# Mutations in a minibinder against a bacterial arrestin-like domain

The target is a bacterial arrestin-like N-terminal domain-containing protein.

Target sequence: MIGRVKKWLGIEGVKLELVLPETLEGTDRVLQGRVRLQSLNPQVVRRIRIILIERYSRGRGKEKLVDEYELGQVQLDHRLEVLPGEVRELPFELPFELVRSGIDDFGKRNLLFSGLAKAAKAINAVGSEFRVEAEAEVEGVALNPFDKKAIAIKG

Starting minibinder sequence: DDDELRRKARQKARRIVRNLKKAGFKPKSDDSLDDLEDSLSDALYKFRKARRSDDDYDDDDDEDEEYKFLRKFLKKELKKAYKDQ

Predicted structure:
């Protein structure tokens, strides 16, 4: 393989890993975490974009509908050289806002309807999942290294 | 829908080609660059469409498999372009 093409494709280059808490509280408004960078060859990371995503689904089987919402993002503009044998870590803070509160707010405001709101969610097969995605721009690389990890948001 | 899937595939192909240019890829002409973007966009669209129709589809693995697909596709196309210089 031509060495230039290997570099363009990120082969033996930067690997990016998210380090996240297992859960966030529903009242939290900032996700605090870290990104970890390693590489088998010397490379320079210019920028890391980190996004918190909610995957909202409804329906079952082939009728299942999935929407995704960006709840927040942060961009780290740290130019870092990553050398073989090193682990570089960067902390980040990601402000976010929860988008879907309508059914849950209705249930919280009226105790008699709290059970009804839960039943409506169950009947409609409604669910929310959350994940964090991170992507690094690396000098001389066309396919950006990335990571994604699930996270739970309580309440 | 199908139009949205094509549009998103072209957007990603355009970003990848832009990154190749920044990394030092030198096309023979502006037309060869457009051809690469078109091929990549079409290939990515077809890859994503095929995976979306599978009921056993695992969303968590999509970006890993797409990354592998893109690496393989570009390896082939860039080797051709490099040899022809």
């Amino acid at each position: 393989m031509i060495g230039r093409v290997k570099k363009w494709l990120g082969i033996e280059g930067v690997k990016l890993e998210l380090v996240l808490p297992e859960t966030l509280e529903g009242t939290d408004r900032v996700l605090q975490g870290r990104v970890r960078l390693q590489s088998l060859n010397p490379q320079v990371v210019r920028r890391i974009r980190i996004i918190l995503i909610e995957r909202y689904s409804r329906g079952r089987g082939k009728e299942k509908l999935v929407d995704e919402y960006e709840l927040g993002q942060v961009q780290l503009d740290h130019r870092l050289e990553v050398l073989p044998g090193e682990v570089r870590e960067l902390p980040f803070e990601l402000p976010f806002e929860l988008v879907r509160s309508g059914i849950d707010d209705f249930g919280k405001r009226n105790l008699l309807f709290s059970g009804l709101a839960k039943a409506a969610k169950a009947i409609n097969a409604v669910g929310s999942e959350f994940r964090v995605e991170a992507e690094a721009e690396v000098e001389g690389v066309a396919l950006n290294p990335f990571d994604k990890k699930a996270i739970a948001i309580k309440g | 829908d199908d139009d949205e899937l094509r549009r998103k595939a072209r957007q990603k192909a355009r970003r990848i080609v832009r990154n190749l240019k920044k990394a030092g890829f030198k096309p023979k002409s502006d037309d060869s660059l457009d051809d690469l973007e078109d091929s990549l966009s079409d290939a990515l669209y077809k890859f994503r469409k095929a995976r979306r129709s599978d009921d056993d589809y695992d969303d968590d693995d999509d970006e890993d498999e797409e990354y592998k697909f893109l690496r393989k596709f570009l390896k082939k196309e860039l080797k051709k372009a490099y040899k022809d210089q």

All structures, and all gains, losses and neutral effects described here, are computed estimates rather than measurements.

Candidate 1. D60Y and E63R alter the binder's third helix, where Asp60 grazes target Lys148 and Glu63 lies against target Phe146, near the like-charged Glu133. Following these mutations, the binder is predicted to bind more strongly, and this becomes the working design. Arg63 forms salt bridges with target Glu133 and Glu135, and Tyr60 makes a backbone hydrogen bond with Lys148. Turning repulsion into attraction plausibly helps, although either mutation may contribute.

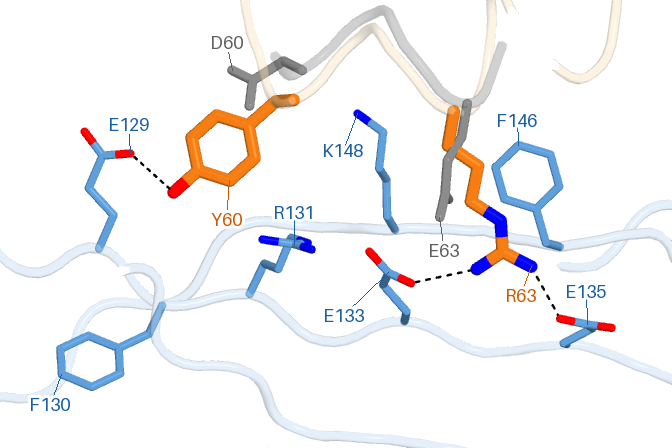
E63R and D60Y near target Glu133, Glu135, Phe146 and Lys148, with old side chains gray, new ones orange and target residues blue. Only one of the repeated predictions is pictured each time, with dashes for its possible hydrogen bonds; the text follows the consensus of the predictions, so the two can differ.

Candidate 2. K21L, R71Q and L78A are combined. Lys21 has no lasting target contact, Arg71 touches target Leu9 and Ile11 and hydrogen-bonds to the Leu9 backbone, and Leu78 rests on target Val5 and Trp8. One would expect this variant to bind far more weakly than the working design. Leu21 makes no steady contact and Gln71 keeps the hydrogen bond, but Ala78 scarcely reaches Val5. Lost hydrophobic packing at 78 is a likely, though not isolated, cause.

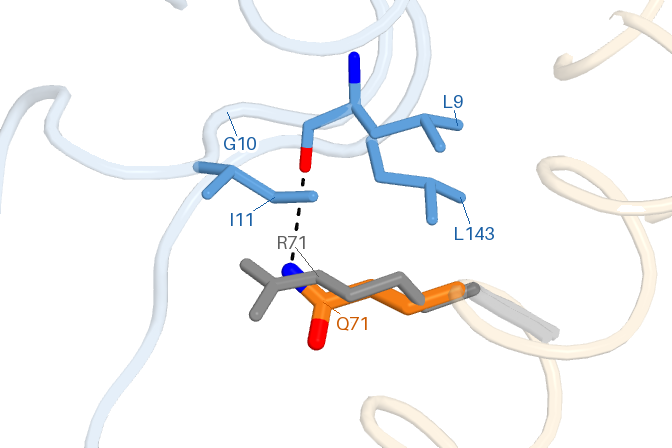
R71Q with target Leu9, Gly10, Ile11 and Leu143.

Candidate 3. K75W replaces a third-helix lysine that leans on target Leu9. The modelled interaction is essentially unaffected, and the mutation is not kept. Trp75 spreads across target Ile2, Val5, Lys6, Leu9 and Ile11, while binder Asn19 loses its hydrogen bond to the target's Ala142 backbone. Broader contact brings no net gain here.

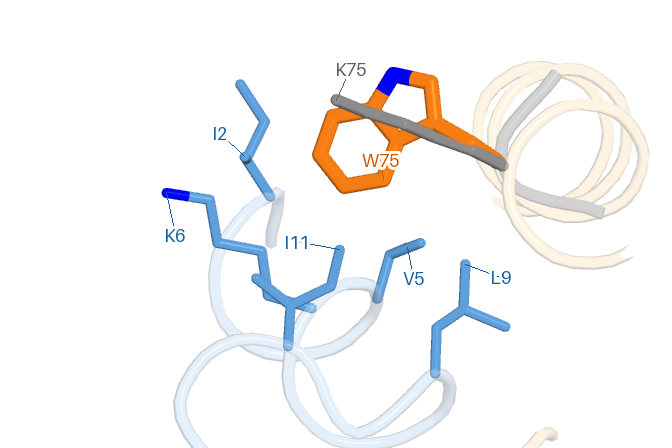
K75W with target Ile2, Val5, Lys6, Leu9 and Ile11.

Candidate 4. D64W and L74S change an aspartate at the edge of target Phe146 and a leucine seated on target Leu9 and Leu143. Predicted binding goes down sharply, and no reliable complex emerges. A small polar serine would probably leave those leucines poorly covered, but the bulk of Trp64 could also be responsible.

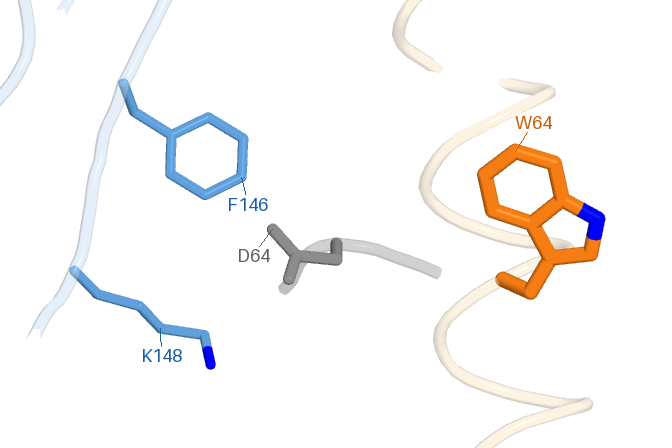
D64W, superimposed on the earlier design's pose, with target Phe146 and Lys148.

Candidate 5. N19E alters the first helix, where Asn19 contacts target Ala142 and hydrogen-bonds to its backbone. Computed affinity turns out much lower, and the binder's placement becomes uncertain. A negative charge may be poorly tolerated against this largely nonpolar target loop, where it would shed water with no obvious partner.

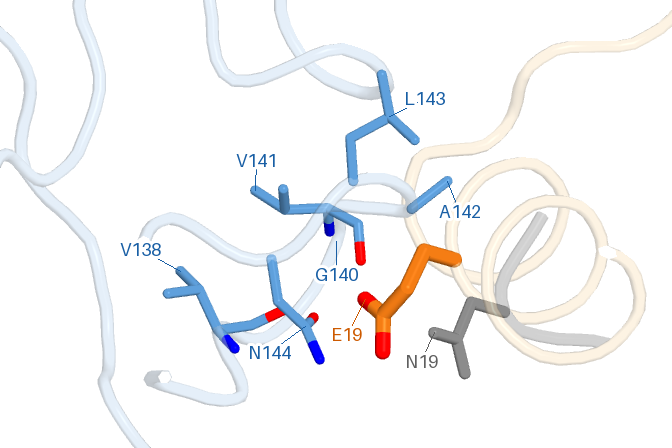
N19E, superimposed on the earlier design's pose, with the target segment from Gly140 to Asn144.

Candidate 6. I16H, R63V and R71E replace the binder's contacts with target Leu143, the Glu133/Glu135 pair and Leu9/Ile11, respectively. Relative to the working design, they make a much poorer predicted binder. His16 only skims Ala142 and Leu143, Val63 touches Phe146 and Lys148 without salt bridges, and Glu71 meets Leu143 but loses the backbone hydrogen bond. Binder Arg15 and Asp64 pair with target Glu135 and Lys148, apparently too little to offset these losses.

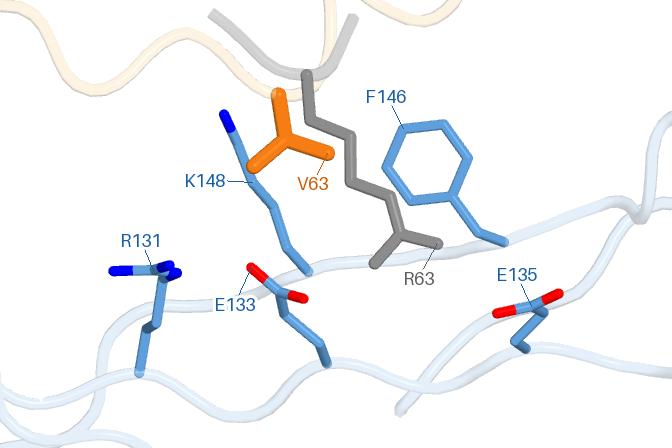
R63V with target Glu133, Glu135, Phe146 and Lys148.

Candidate 7. L20N, R71I and L74Y affect Leu20, which lies on target Trp8 and Ala142, Arg71, which bonds to the target's Leu9 backbone, and Leu74, which touches target Leu9 and Leu143. Following these mutations, binding is predicted to be far weaker, with no dependable pose. Added polarity at 20, loss of a hydrogen-bond donor at 71 and crowding at 74 are all plausible causes.

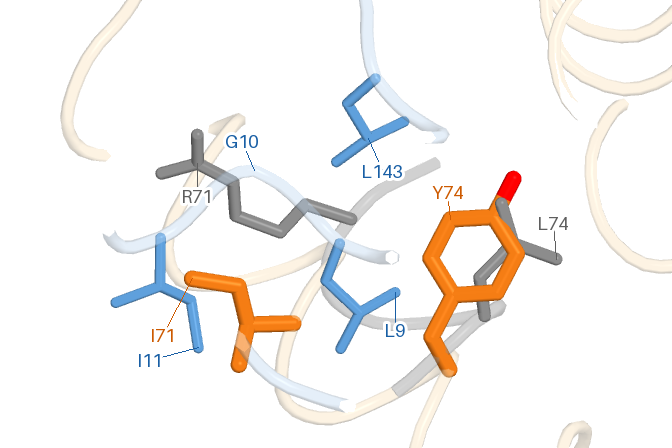
R71I and L74Y with target Leu9, Gly10, Ile11 and Leu143.

Candidate 8. Y67W enlarges a third-helix ring that sits against target Leu143 and Phe146. One would expect this variant to bind more weakly than the working design. Trp67 keeps those neighbors and adds Asn144 and Pro145, but binder Asp59 loses its salt bridge to target Arg55. The larger ring may shift the helix at a cost to contacts farther along it.

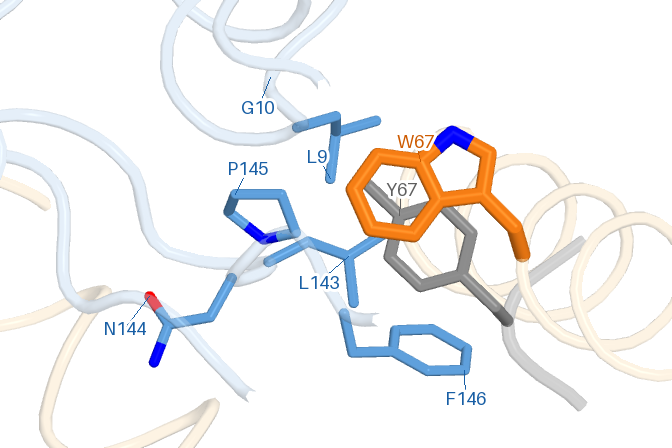
Y67W with target Leu143, Asn144, Pro145 and Phe146.

Candidate 9. A23F and Y60N are paired. Ala23 lies against target Gly140 and makes a backbone hydrogen bond with target Trp8, while Tyr60 makes one with target Lys148. The predicted interaction suffers greatly, leaving no trustworthy binding geometry. The close approach at Gly140 may leave no room for phenylalanine, though Asn60 is not tested separately.

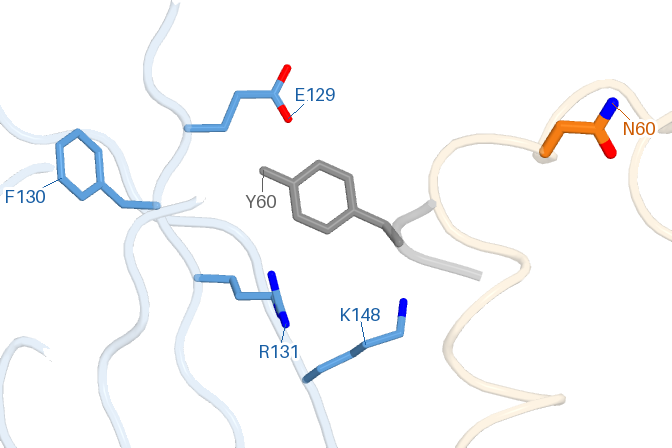
Y60N, superimposed on the earlier design's pose, with target Glu129, Phe130, Arg131 and Lys148.

Candidate 10. R63F, L70F and Y82T change Arg63 at the target's glutamate pair, Leu70 on target Leu143, and Tyr82, which touches target Met1, Arg4 and Trp8 and hydrogen-bonds to Arg4. Computed binding goes down steeply, and the complex cannot be modelled with confidence. Lost salt bridges, added bulk at 70 and a shorter reach at 82 could each matter.

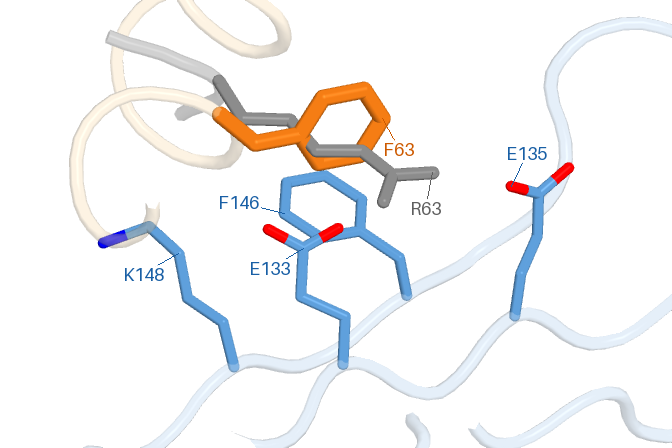
R63F, superimposed on the earlier design's pose, with target Glu133, Glu135, Phe146 and Lys148.

Candidate 11. Y60F and R63Q remove the hydroxyl of Tyr60, beside target Lys148, and the charge that pairs with target Glu133 and Glu135. Predicted affinity turns out about unchanged, and the working design stays. Phe60 keeps the backbone hydrogen bond and packs against target Arg131, Lys148, Lys149 and Ala150, Gln63 touches Phe146 and Lys148, and binder Asp58 pairs with target Arg55. The salt bridges at 63 thus seem replaceable, perhaps because these contacts compensate.

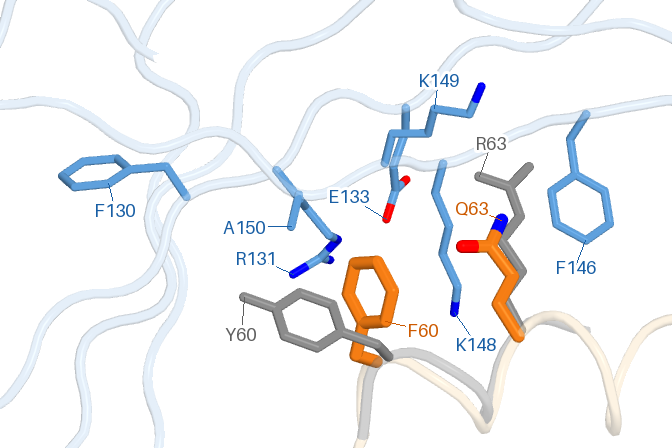
Y60F and R63Q with target Arg131, Glu133, Phe146, Lys148, Lys149 and Ala150.

Candidate 12. I16A, Y60R and Y82F alter the residues facing target Leu143, Lys148 and the Met1/Arg4/Trp8 cluster, respectively. Relative to the working design, they make a far poorer predicted binder, with no credible pose. Ala16 would uncover part of Leu143, Arg60 would bring positive charge toward Lys148, and Phe82 lacks a hydroxyl for bonding to Arg4. Their effects cannot be separated.

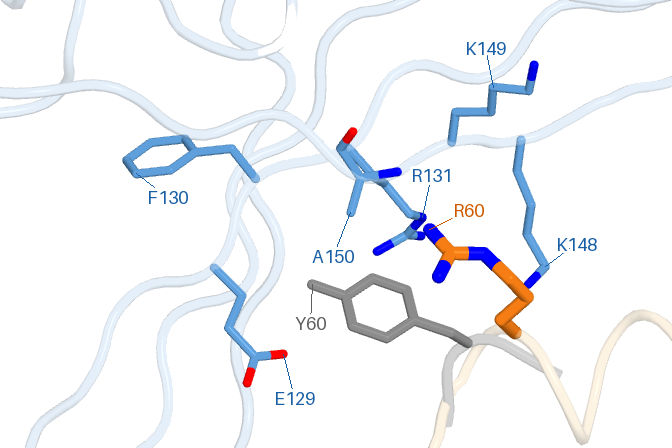
Y60R, superimposed on the earlier design's pose, with target Arg131, Lys148, Lys149 and Ala150.

Candidate 13. N19L, A23W and D59T change Asn19 at target Ala142, Ala23 at target Trp8 and Gly140, and Asp59, which pairs with target Arg55. Following these mutations, modelled binding is far weaker and the pose is unresolved. As in candidate 9, a large ring at 23 may obstruct the approach, but the accompanying mutations prevent a firm assignment.

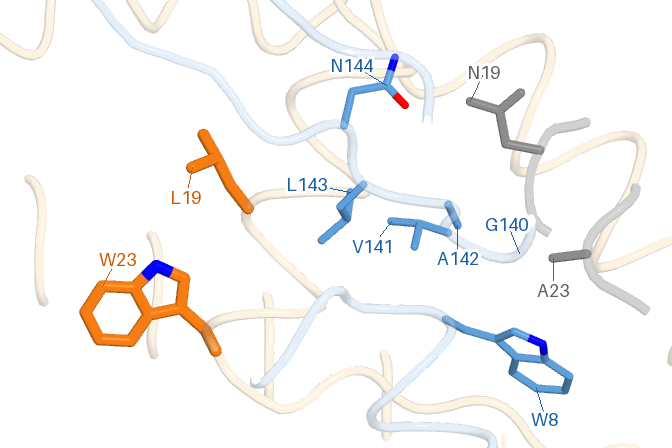
A23W and N19L, superimposed on the earlier design's pose, with target Trp8, Gly140, Val141 and Ala142.

Candidate 14. D64K, K79L and Y82M are combined. Asp64 brushes target Phe146, Lys79 has no stable contact, and Tyr82, just beyond the third helix, meets target Met1, Arg4 and Trp8. One would expect this variant to bind more tightly, and it becomes the working design. Leu79 engages target Ile2 and Val5, Met82 retains Met1 and Trp8, and Lys64 remains peripheral. Binder Tyr67 also gains a hydrogen bond to the target's Leu143 backbone. Better nonpolar coverage of the target's N-terminal helix is a reasonable explanation for the combined gain.

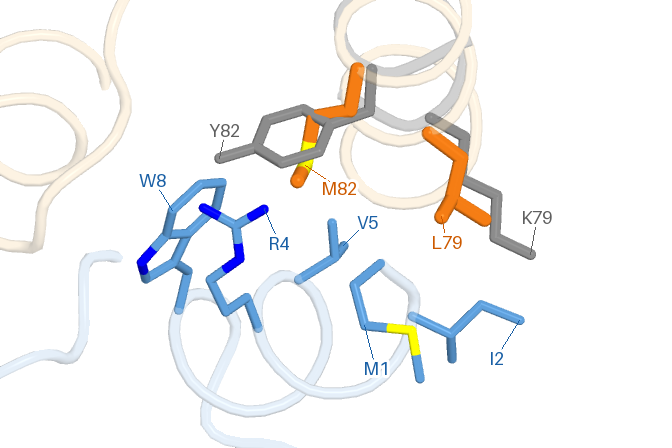
Y82M and K79L with target Met1, Ile2, Arg4, Val5 and Trp8.

Candidate 15. R71Q is introduced alone, where Arg71 now hydrogen-bonds to the backbone of target Leu9 and Gly10 and touches Ile11. The predicted interaction benefits, and the mutation is carried forward. Gln71 retains the Leu9 bond and the Ile11 contact, so the contacts alone do not explain the gain. A neutral donor may cost less to bury among nonpolar residues. The result also suggests that the loss in candidate 2 came from its other mutations, although the background differs.

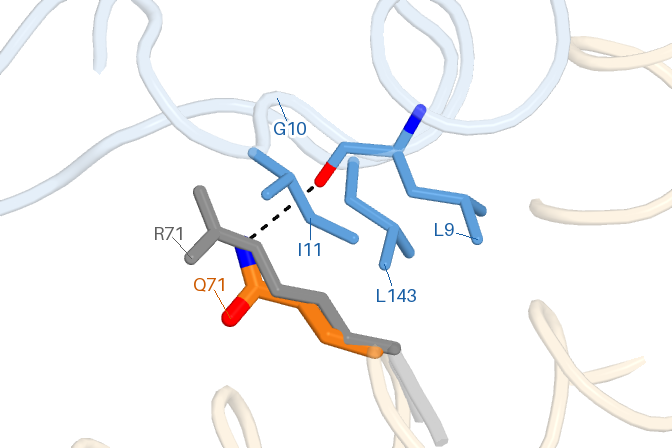
R71Q with target Leu9, Gly10, Ile11 and Leu143.

Candidate 16. N19V, S32A and K75L replace Asn19, now simply resting on target Ala142, Ser32, a second-helix residue without steady contact, and Lys75, now on target Val5. Computed binding goes up, and all three enter the working design. Val19 stays on Ala142, Ala32 still lacks a partner, and Leu75 covers Ile2 and Val5. Binder Tyr57 also reaches target Arg55. Matching nonpolar side chains to nonpolar surfaces probably helps, though no mutation is isolated.

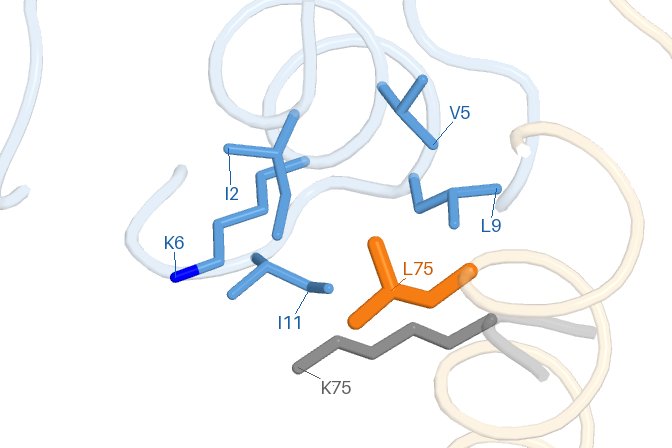
K75L with target Ile2, Val5, Lys6, Leu9 and Ile11.

Candidate 17. Y60Q removes a ring that now lies against target Phe146 and Lys148. Predicted affinity turns out much the same, and the mutation is not adopted. Gln60 makes no persistent contact and binder Tyr57 leaves target Arg55, while binder Leu79 regains a contact with target Val5. The ring at 60 appears to contribute little in this background.

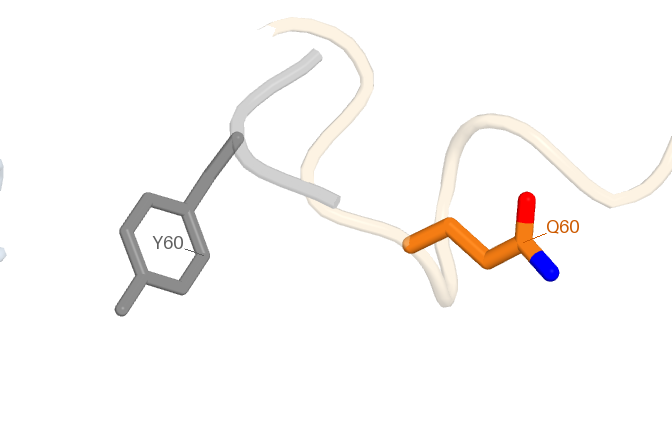
Y60Q, with the old binder superimposed on the new pose and no target residue close enough to draw.

Candidate 18. Y67H and L75V shrink the residues on target Leu143/Phe146 and Ile2/Val5, respectively. Relative to the working design, they make a roughly equivalent predicted binder and are not retained. His67 keeps both neighbors, and Val75 contacts target Leu9 instead. Both sites seem to accept a somewhat smaller side chain, unless opposing effects cancel.

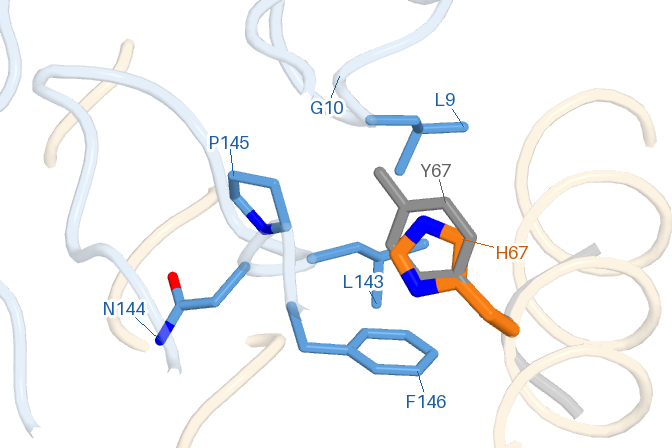
Y67H with target Leu143, Asn144, Pro145 and Phe146.

The best design overall is candidate 16, which carries N19V, S32A, D60Y, E63R, D64K, R71Q, K75L, K79L and Y82M. It has a confidently modelled interface and is predicted to bind far better than the starting design.

Final sequence: DDDELRRKARQKARRIVRVLKKAGFKPKSDDALDDLEDSLSDALYKFRKARRSDDDYDDYDDRKEEYKFLQKFLLKELLKAMKDQ

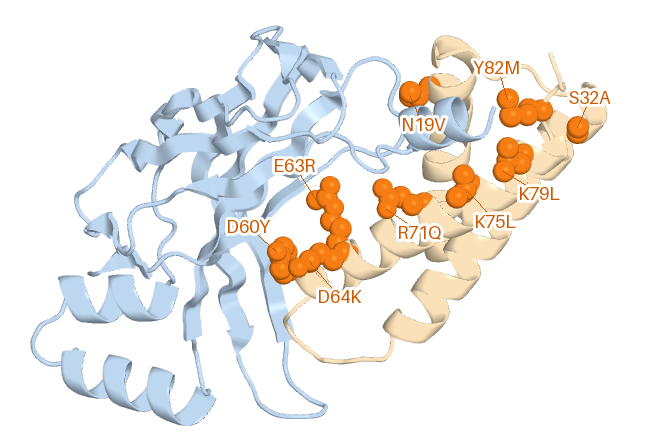
The final complex, with the target pale blue, the binder pale orange and side chains that differ from the start as orange spheres.

The predictions favor a binder that covers two mainly nonpolar target surfaces. On the N-terminal helix, target Ile2, Val5, Trp8 and Leu9 and the preceding Met1 are met by binder leucines at 20, 74, 75, 78 and 79, Phe25 and Met82. On the loop containing Gly140, Ala142 and Leu143, the preferred binder residues are Ile16, Val19, Leu70 and a small Ala23. Between these surfaces, a neutral glutamine at 71 is favored for bonding to the target's Leu9 backbone.

Toward target Phe146, the predictions favor a ring no larger than tyrosine at binder position 67. Arginine at 63 complements the target's Glu133/Glu135 pair, although glutamine serves when accompanied by Phe60. Position 60 also accepts glutamine, and position 75 accommodates a range of sizes.

The clearest things to avoid are glutamate at 19 and tryptophan at 67, each of which lowers predicted binding by itself. Combined mutations argue more tentatively against large rings at 23, 70 and 74, and against small or polar replacements at 16, 20, 74 and 78. A wider footprint alone does not improve predicted binding, which appears to depend more on side chains whose size and polarity fit the target surface.